The starting design was a 63-residue minibinder set against a tail assembly chaperone from Hoyosella altamirensis, or possibly one domain of it.

Target sequence: MATAKKPESAAVISDGAIDYDALLAKREEVIGSRDKFPFVFAGEVFWIIDPTVASDAFNDELKLLGYDNRDAEDDLRVAETREERQEILLDVKETREAIMRHMFGGDQTELKRFIDAGGHTNIIQEVSLARQNAVQEQRGTDPTQPTSRATRRQRRRR

Starting binder sequence: MSKLEKVLEELRRAGGRNVILMHDPDTGEAVQISSNKKAGSISKEELKRLSKKLAKAIKEERQ

Co-folded model of the target and the binder:
């Protein structure tokens, strides 16, 4: 008689809400951090903020920093003088570093250690993408999950 | 020398100096970043073994 026991294994949707404290406690048990995840690069371990559990404020700022970097790259492409390009290249460098600094949670020591090891924004982007893909794979392998459109209507409760 | 430093040294010596690993906080398993074409000479078997040791050592160092 196991007619109602399957829904308990899907703790994410208990009462239509995520138990956020239980999620973070599980992460701390598994990896030792509630808000960061580790990656190995150049034979060293680094910790960055996990966007999948970060606040909306954190992710909004990260998005704005990404737009700032894209805008600087676009300005460089259309710049007309060497002096303009030189100034814009400083902006490109500063926005790249700001993105990395934000991902390290403002930890300047960790950021410097990462840069000194040869780290750059592309590495941070690829590690973050791998994290996001892992989350999508976990959700995409749930055979009981309804279609994404039906799931969204059910969760939004409008 | 901490346990984590010992495992990192073991990874480097096994040919994994250029390997990039993301440790999944939901499962504790390592994911190799495939865009790093120069992952080193480390075998898949050895990488899997060392990745498990790294995950444990990383957690213990954090605590």
């Amino acid at each position: 008689m196991a007619t109602a026991k399957k829904p308990e294994s899907a703790a994410v949707i208990s009462d239509g809400a995520i138990d956020y404290d239980a999620l973070l406690a599980k992460r701390e048990e598994v990896i030792g951090s509630r808000d960061k995840f580790p990656f190995v690069f150049a034979g060293e371990v680094f910790w960055i903020i996990d966007p999948t559990v970060a606040s909306d404020a954190f992710n909004d700022e990260l998005k704005l920093l990404g737009y700032d970097n894209r805008d600087a790259e676009d300005d460089l492409r259309v710049a007309e003088t060497r002096e303009e390009r030189q100034e814009i290249l400083l902006d490109v460098k500063e926005t790249r570093e700001a993105i990395m600094r934000h991902m390290f949670g403002g930890d300047q020591t960790e950021l410097k250690r990462f840069i000194d090891a040869g780290g750059h924004t592309n590495i941070i982007q690829e590690v973050s993408l791998a994290r996001q893909n892992a989350v999508q794979e976990q959700r995409g392998t749930d055979p009981t999950q309804p279609t994404s459109r039906a799931t969204r209507r059910q969760r939004r409760r409008r | 020398m901490s346990k984590l430093e010992k495992v990192l040294e073991e990874l480097r010596r096994a040919g994994g100096r250029n390997v990039i690993l993301m440790h999944d906080p939901d499962t504790g398993e390592a994911v190799q970043i495939s865009s790093n074409k120069k992952a080193g000479s480390i075998s898949k078997e050895e990488l899997k073994r060392l990745s498990k040791k790294l995950a444990k050592a990383i957690k213990e160092e954090r605590q």

The binder's first strand paired with a target strand, L21 and H23 making backbone hydrogen bonds to target V40 and P38. On one side, binder M22, D24, P25, D26, I33 and S35 met the target helix carrying E126, V127 and R131. On the other, the binder's helices rested L4, L8 and I58 on target V45, while K59 and R62 hydrogen-bonded to the backbone of target E29 and G32.

All structures and outcomes here were computed from predictions of the interface, not measured. Each round edited the parent sequence, meaning the best design so far, and only improvements were carried forward.

## Round 1: V19→L

The V19→L variant looked like a worse binder than the parent sequence in the prediction. Either side chain at this loop position only grazed target V40 and F41. Elsewhere, binder R12 lost its hold on target G43 and binder S35 its hydrogen bond to target E126, so the cost may have been indirect.

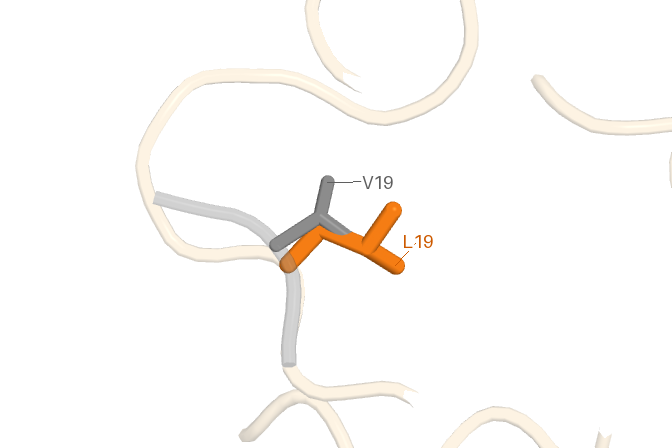
V19→L, with no target residue near enough to draw; close-ups show old side chains in gray, new ones in orange and target residues in blue. Throughout, dashed lines are the polar contacts of just the one model drawn; a bond that most other predictions lack is treated as absent in the text.

## Round 2: L8→M and L21→I

Together, L8→M and L21→I amounted to a large predicted downgrade. L8, in the first helix, had rested on target V45, and L21 had paired with and leaned against target V40. The variant could not be placed reliably, leaving no new contacts to read and neither edit singled out.

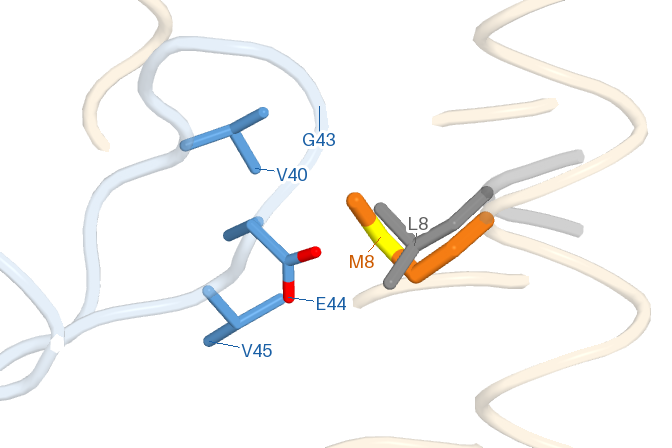
L8→M beside target V40, G43, E44 and V45.

## Round 3: L8→F and R17→H

With L8→F and R17→H introduced, the computed verdict was severe impairment. No dependable pose emerged. Loop residue R17 had only brushed target A42 and G43, so an aromatic ring crowding L8's place on target V45 was a plausible cause, though not an isolated one.

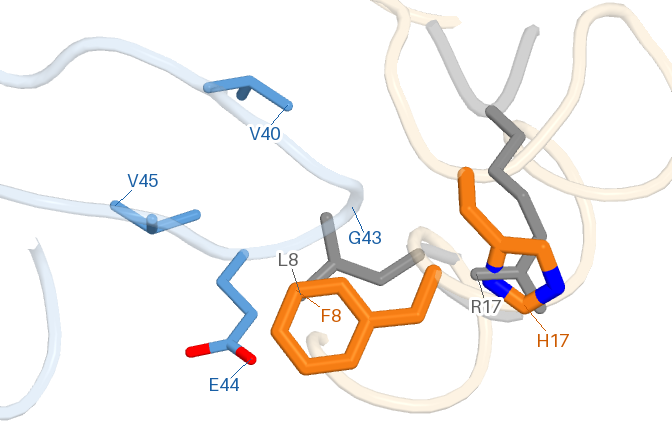
L8→F and R17→H laid onto the earlier design's pose, with target V40, G43, E44 and V45.

## Round 4: H23→L

According to the prediction, the H23→L variant bound better than the parent sequence, and it took over that role. Leucine kept the strand's backbone hydrogen bond and side-chain contact with target P38 and also reached target I31. A nonpolar side chain probably suited this greasy patch better than histidine's polar ring. The gain came even though binder R12 let go of target G43.

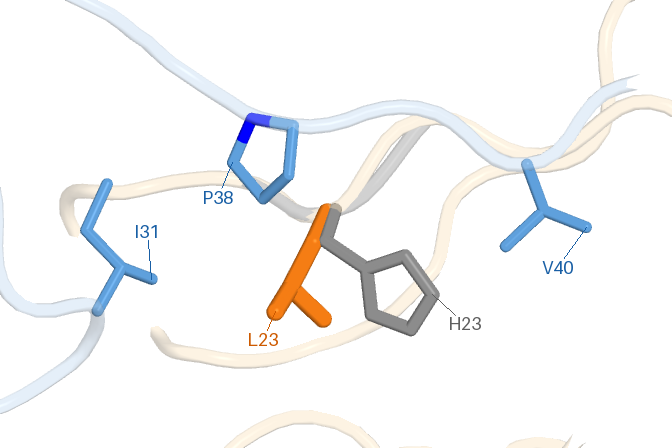
H23→L among target I31, P38 and V40.

## Round 5: V19→T and I58→V

The variant with V19→T and I58→V looked like a better binder in the model, and both edits were kept. T19 stayed as peripheral as valine had been. In the second helix, V58 held target V45 and W47 but gave up P38, while binder K59 settled against target I31 and binder R62 against target S33. The smaller side chain may have let the helix reseat, although the edits were not tested apart.

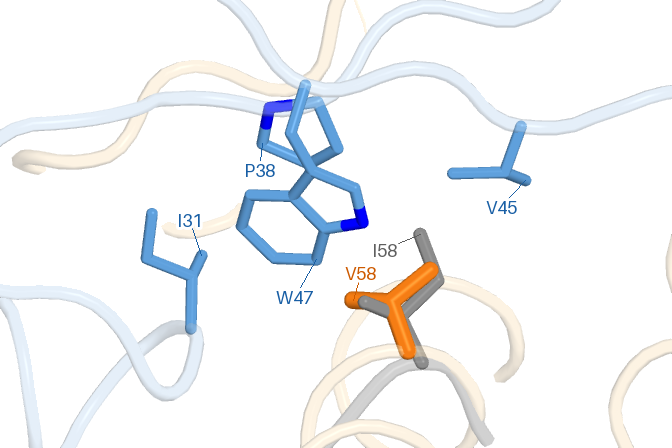
I58→V with target I31, P38, V45 and W47.

## Round 6: I33→V

I33→V was predicted to be a neutral edit, and I33 stayed. The shorter loop side chain still lay against target E126 and V127 but no longer reached A130. Binder M22 picked up target V127 while losing F39, and such small exchanges apparently balanced out.

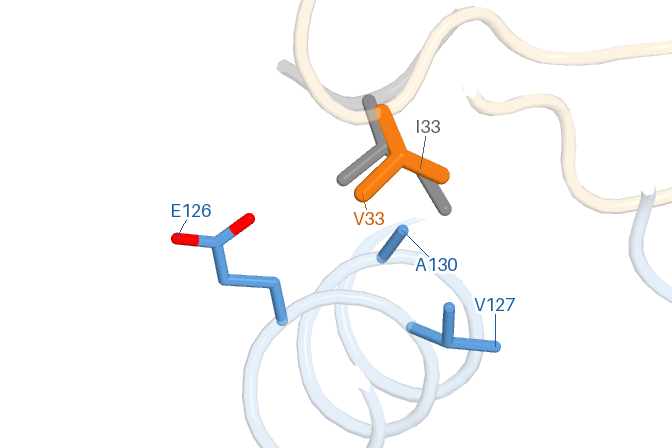
I33→V facing target E126, V127 and A130.

## Round 7: L23→W

Once L23→W was introduced, the modelled verdict was heavy impairment. Leucine had fitted against target I31 and P38, whereas the tryptophan variant had no trustworthy placement. Being hydrophobic was evidently not enough: the bulky indole probably lacked room beside the paired strands.

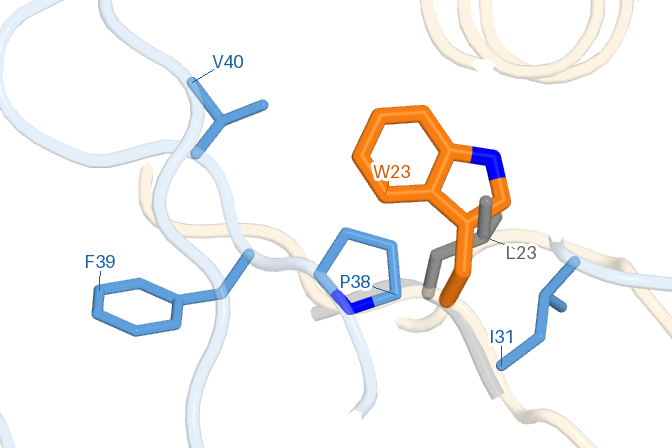
L23→W near target I31, P38, F39 and V40.

## Round 8: L11→F and T19→I

By the prediction, the variant with L11→F and T19→I bound about as well as the parent sequence, and was not kept. From the first helix, F11 packed against target V40, which leucine had only skimmed, while I19 stayed marginal. Binder R12 regained target G43, but binder L8 lost target V40 and binder K59 its hydrogen bond to target E29. The gains and losses seemed to cancel.

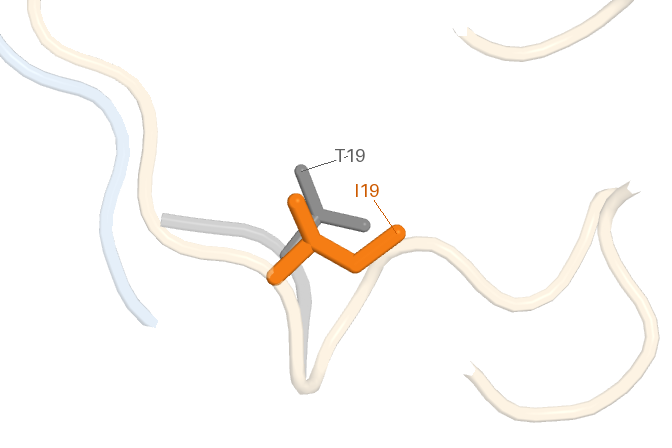
T19→I, with no target residue close enough to be shown.

## Round 9: D24→G and L54→I

The D24→G and L54→I variant looked like a far worse binder in the calculation. D24, on the first strand, had formed a salt bridge with target R131 and a hydrogen bond with target Q138. Glycine could offer neither, and neighboring P25 slipped off target F37 and R131. Position 54, in the second helix, hardly met target V40 before or after, making the lost carboxylate the likelier cause.

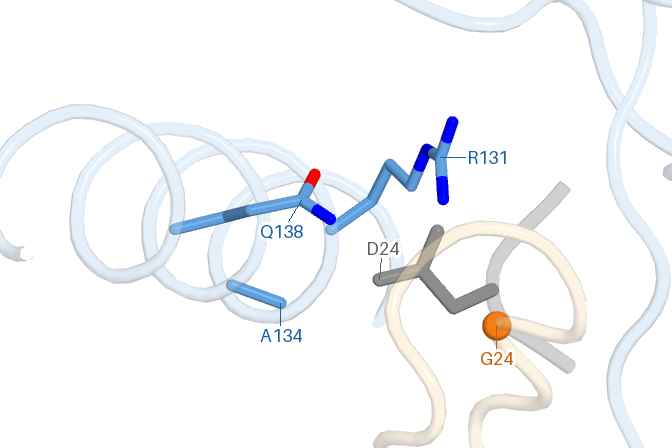
D24→G beside target R131, A134 and Q138.

## Round 10: L8→A and P25→D

L8→A with P25→D came out as a steep predicted downgrade. L8 had covered target V40 and V45, and the loop residue P25 had nestled among target R27, I31, F37 and R131. The complex could not be modelled with confidence. Both edits removed nonpolar surface, so either might have been responsible.

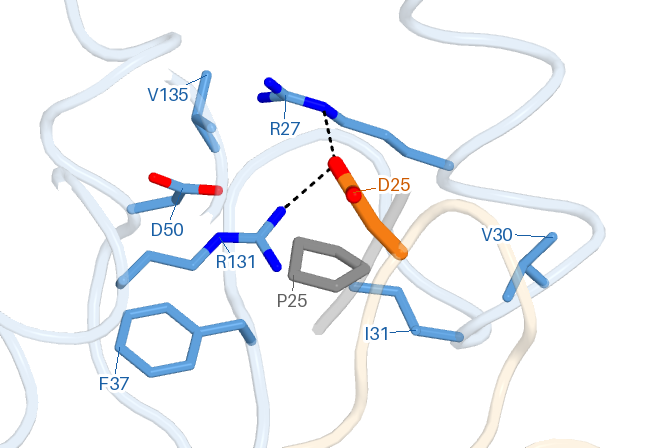
P25→D among target R27, V30, I31, F37, D50, R131 and V135.

## Round 11: I20→M and P25→E

When I20→M and P25→E were introduced, the predicted result was major impairment. Locally, both appeared productive: M20, in the loop before the strand, added target I123 and V127 to its contact with F41, and E25 formed salt bridges with target R27 and R131. However, position 25 left target F37, and binder D24 and D26 lost their salt bridges to R131. The new charge may simply have displaced existing partners while sacrificing proline's fit.

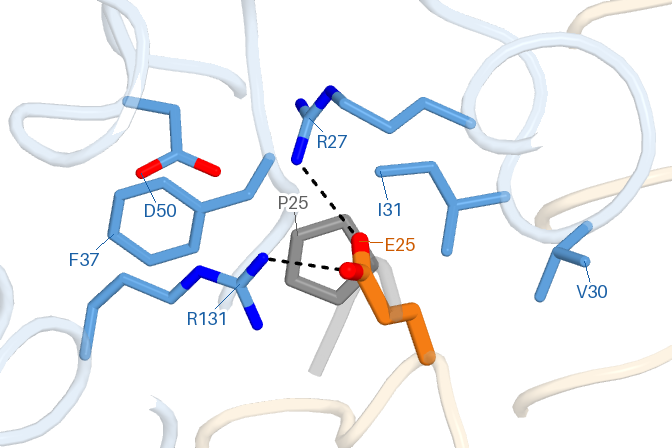
P25→E with target R27, V30, I31, F37, D50 and R131.

## Round 12: L23→R and R62→W

According to the model, the variant with L23→R and R62→W bound far worse than the parent sequence. It had no reliable pose. The first edit put a charge where leucine had met target I31 and P38. The second removed the helix arginine that hydrogen-bonded to the backbone of target G32 and lay against target S33 and W47. Their effects could not be separated.

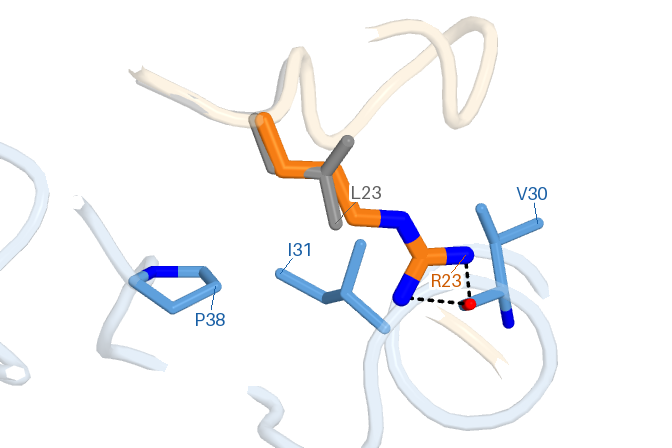
L23→R near target V30, I31 and P38.

## Round 13: L23→Q and D24→S

The L23→Q and D24→S variant looked like a much poorer binder in the prediction. Q23 preserved leucine's contacts with target I31 and P38, though with a polar amide. S24 made neither the salt bridge to target R131 nor the hydrogen bond to target Q138, and the binder's second helix loosened from target E29, I31 and V45. This echoed round 9, again with a second edit sharing suspicion.

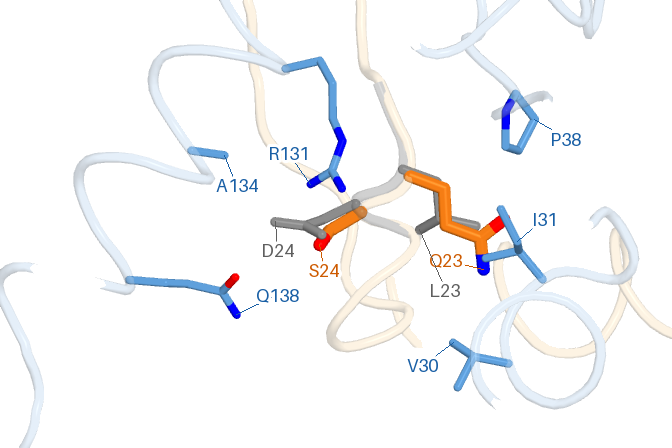
L23→Q and D24→S with target V30, I31, P38, R131, A134 and Q138.

## Round 14: L21→N and M22→I

L21→N plus M22→I was a large downgrade to computed binding. N21 kept the backbone hydrogen bond to target V40 but lost the side-chain packing. I22 retained methionine's contacts with target F37, F39, A130 and R131 and added V127. These modest changes did not account for so large a drop; asparagine's polarity and weak strand preference may have contributed.

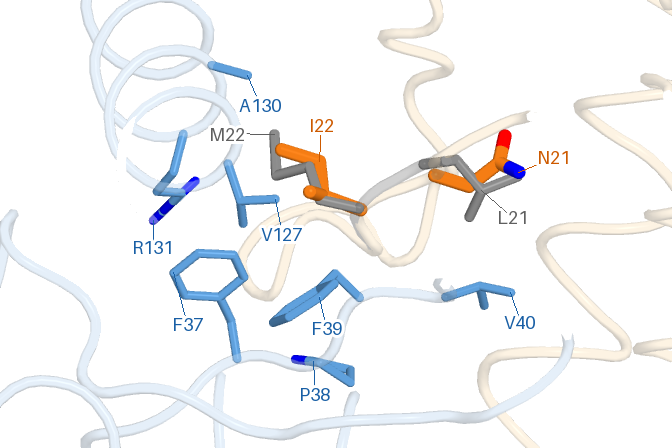
M22→I and L21→N against target F37, P38, F39, V40, V127, A130 and R131.

## Round 15: P25→N

With P25→N introduced, the forecast for binding was severe impairment. Asparagine still touched target R27, I31 and F37, and it hydrogen-bonded to target R131 and the backbone of target K36. Those bonds did not compensate. Proline's rigid, nonpolar ring probably both shaped the loop and filled the site, a reading consistent with the aspartate and glutamate variants.

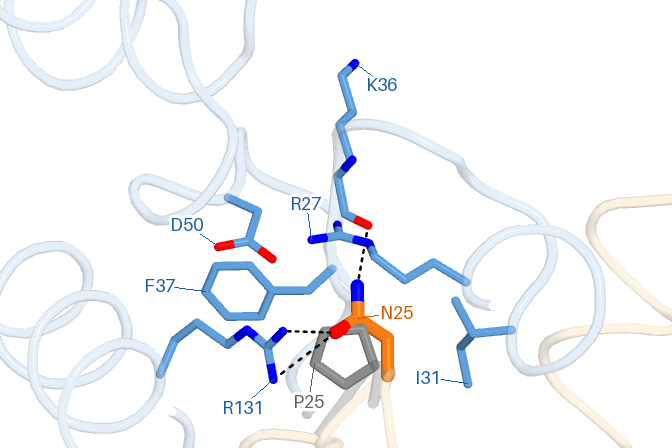
P25→N among target R27, I31, K36, F37, D50 and R131.

## Round 16: L21→I and L23→V

The prediction had the L21→I and L23→V variant binding much like the parent sequence, which stayed in place. The backbone pairing survived, though I21 stopped packing against target V40 and V23 fell short of target I31. Binder L54 and V58 moved onto target V40 and P38, perhaps compensating. Tolerance of I21 here pointed toward L8→M as the problem in round 2, albeit in a different background.

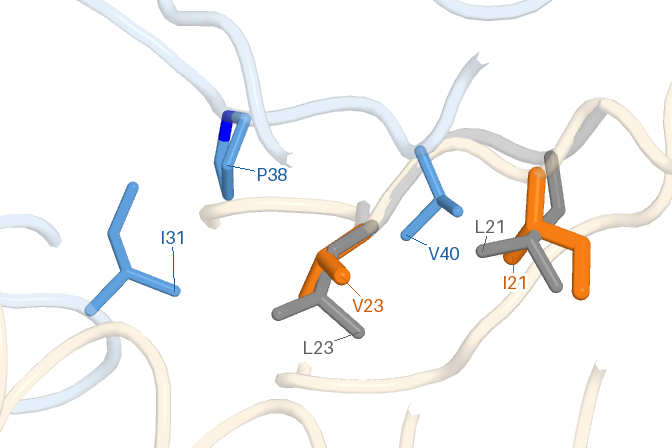
L23→V and L21→I with target I31, P38 and V40.

## Round 17: L4→V and L23→I

The variant with L4→V and L23→I looked like a worse binder in the model. In the first helix, V4 all but lost leucine's contact with target V45. I23 kept target P38 but not I31. Since V23 had shed the same contact without an overall penalty, the shortened position 4 seemed the likelier cause, though this was not isolated.

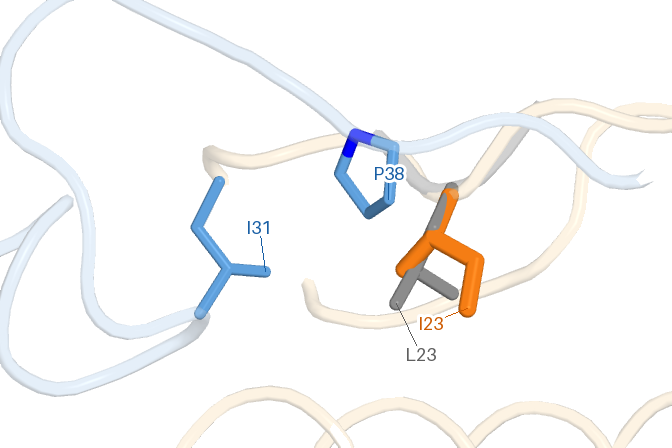
L23→I beside target I31 and P38.

## Round 18: D24→G and D26→G

D24→G with D26→G registered as a large predicted downgrade. The aspartates' salt bridges to target R131 disappeared, along with D24's hydrogen bond to target Q138. A new bond from the backbone of binder L23 to R131 did not make up for them. The glycines may also have slackened the loop, as binder P25 left target I31.

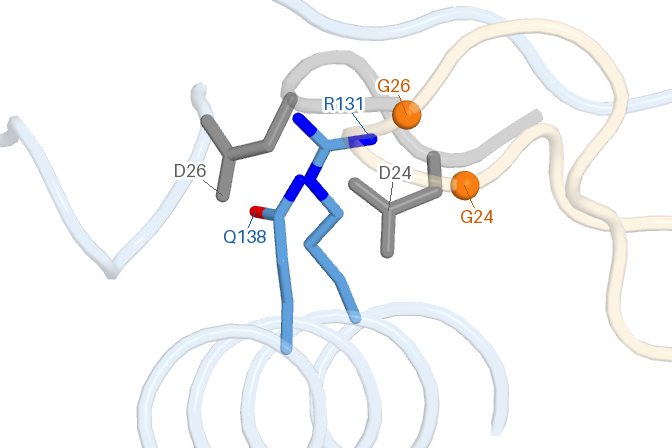
D26→G and D24→G, the old binder laid onto the new pose, with target R131 and Q138.

## Round 19: L11→I and G28→A

With L11→I and G28→A introduced, the computed verdict was improvement, and both were kept. Position 11 still only grazed target V40, as did position 28, on the second strand, with target V30. Binder L54 gained target V40, and binder M22 traded target F39 for V127. Similar shifts had accompanied neutral and poorer variants, so the contacts did not explain the gain.

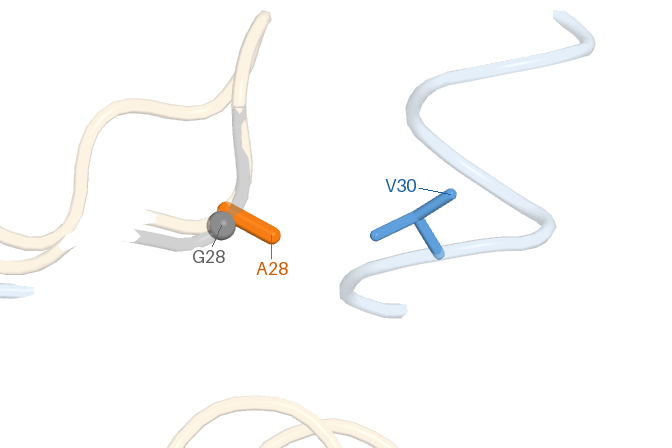
G28→A next to target V30.

## What the target wanted

The round 19 variant was the best overall, carrying L11→I, V19→T, H23→L, G28→A and I58→V. Its interface was confidently modelled, and its predicted binding was far better than the starting design's.

Final binder sequence: MSKLEKVLEEIRRAGGRNTILMLDPDTAEAVQISSNKKAGSISKEELKRLSKKLAKAVKEERQ

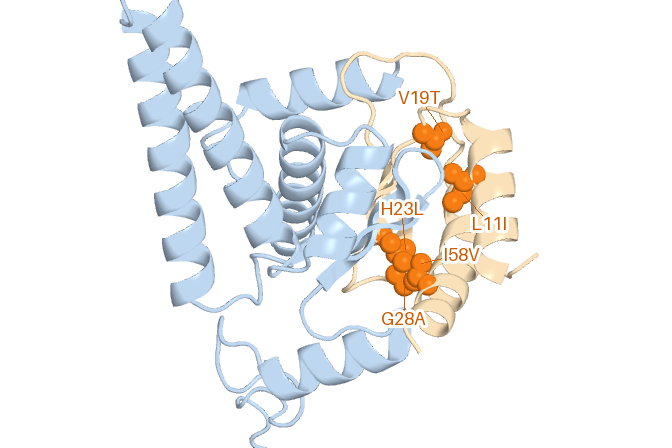
The whole final complex, with the target pale blue, the binder pale orange and side chains that differ from the start as orange spheres.

The predictions favored a binder strand paired with target P38 and V40, with medium-sized nonpolar side chains at binder positions 21 and 23. Leucine at 23 was the only edit shown to help on its own, although it no longer packed against target I31 in the final model. Between them, M22 lay against target F37 and the neighboring target helix.

Around target R131, the predictions favored D24, P25 and D26: a rigid nonpolar ring flanked by acids. Every variant that replaced D24 or P25 fared far worse. Target V45 and W47 were best served by aliphatic helix residues, with leucines at binder positions 4 and 8 on V45 and valine at 58 on both, while binder K59 and R62 hydrogen-bonded to the target backbone. Much of that evidence came from paired edits. Binder position 33 accepted isoleucine or valine.

The predictions argued against tryptophan at binder position 23 and, less directly, against polar side chains at 21 or 23, replacing L8, and stripping the acids that faced target R131. They also discouraged trading P25 for a polar residue, even one that made new hydrogen bonds or salt bridges.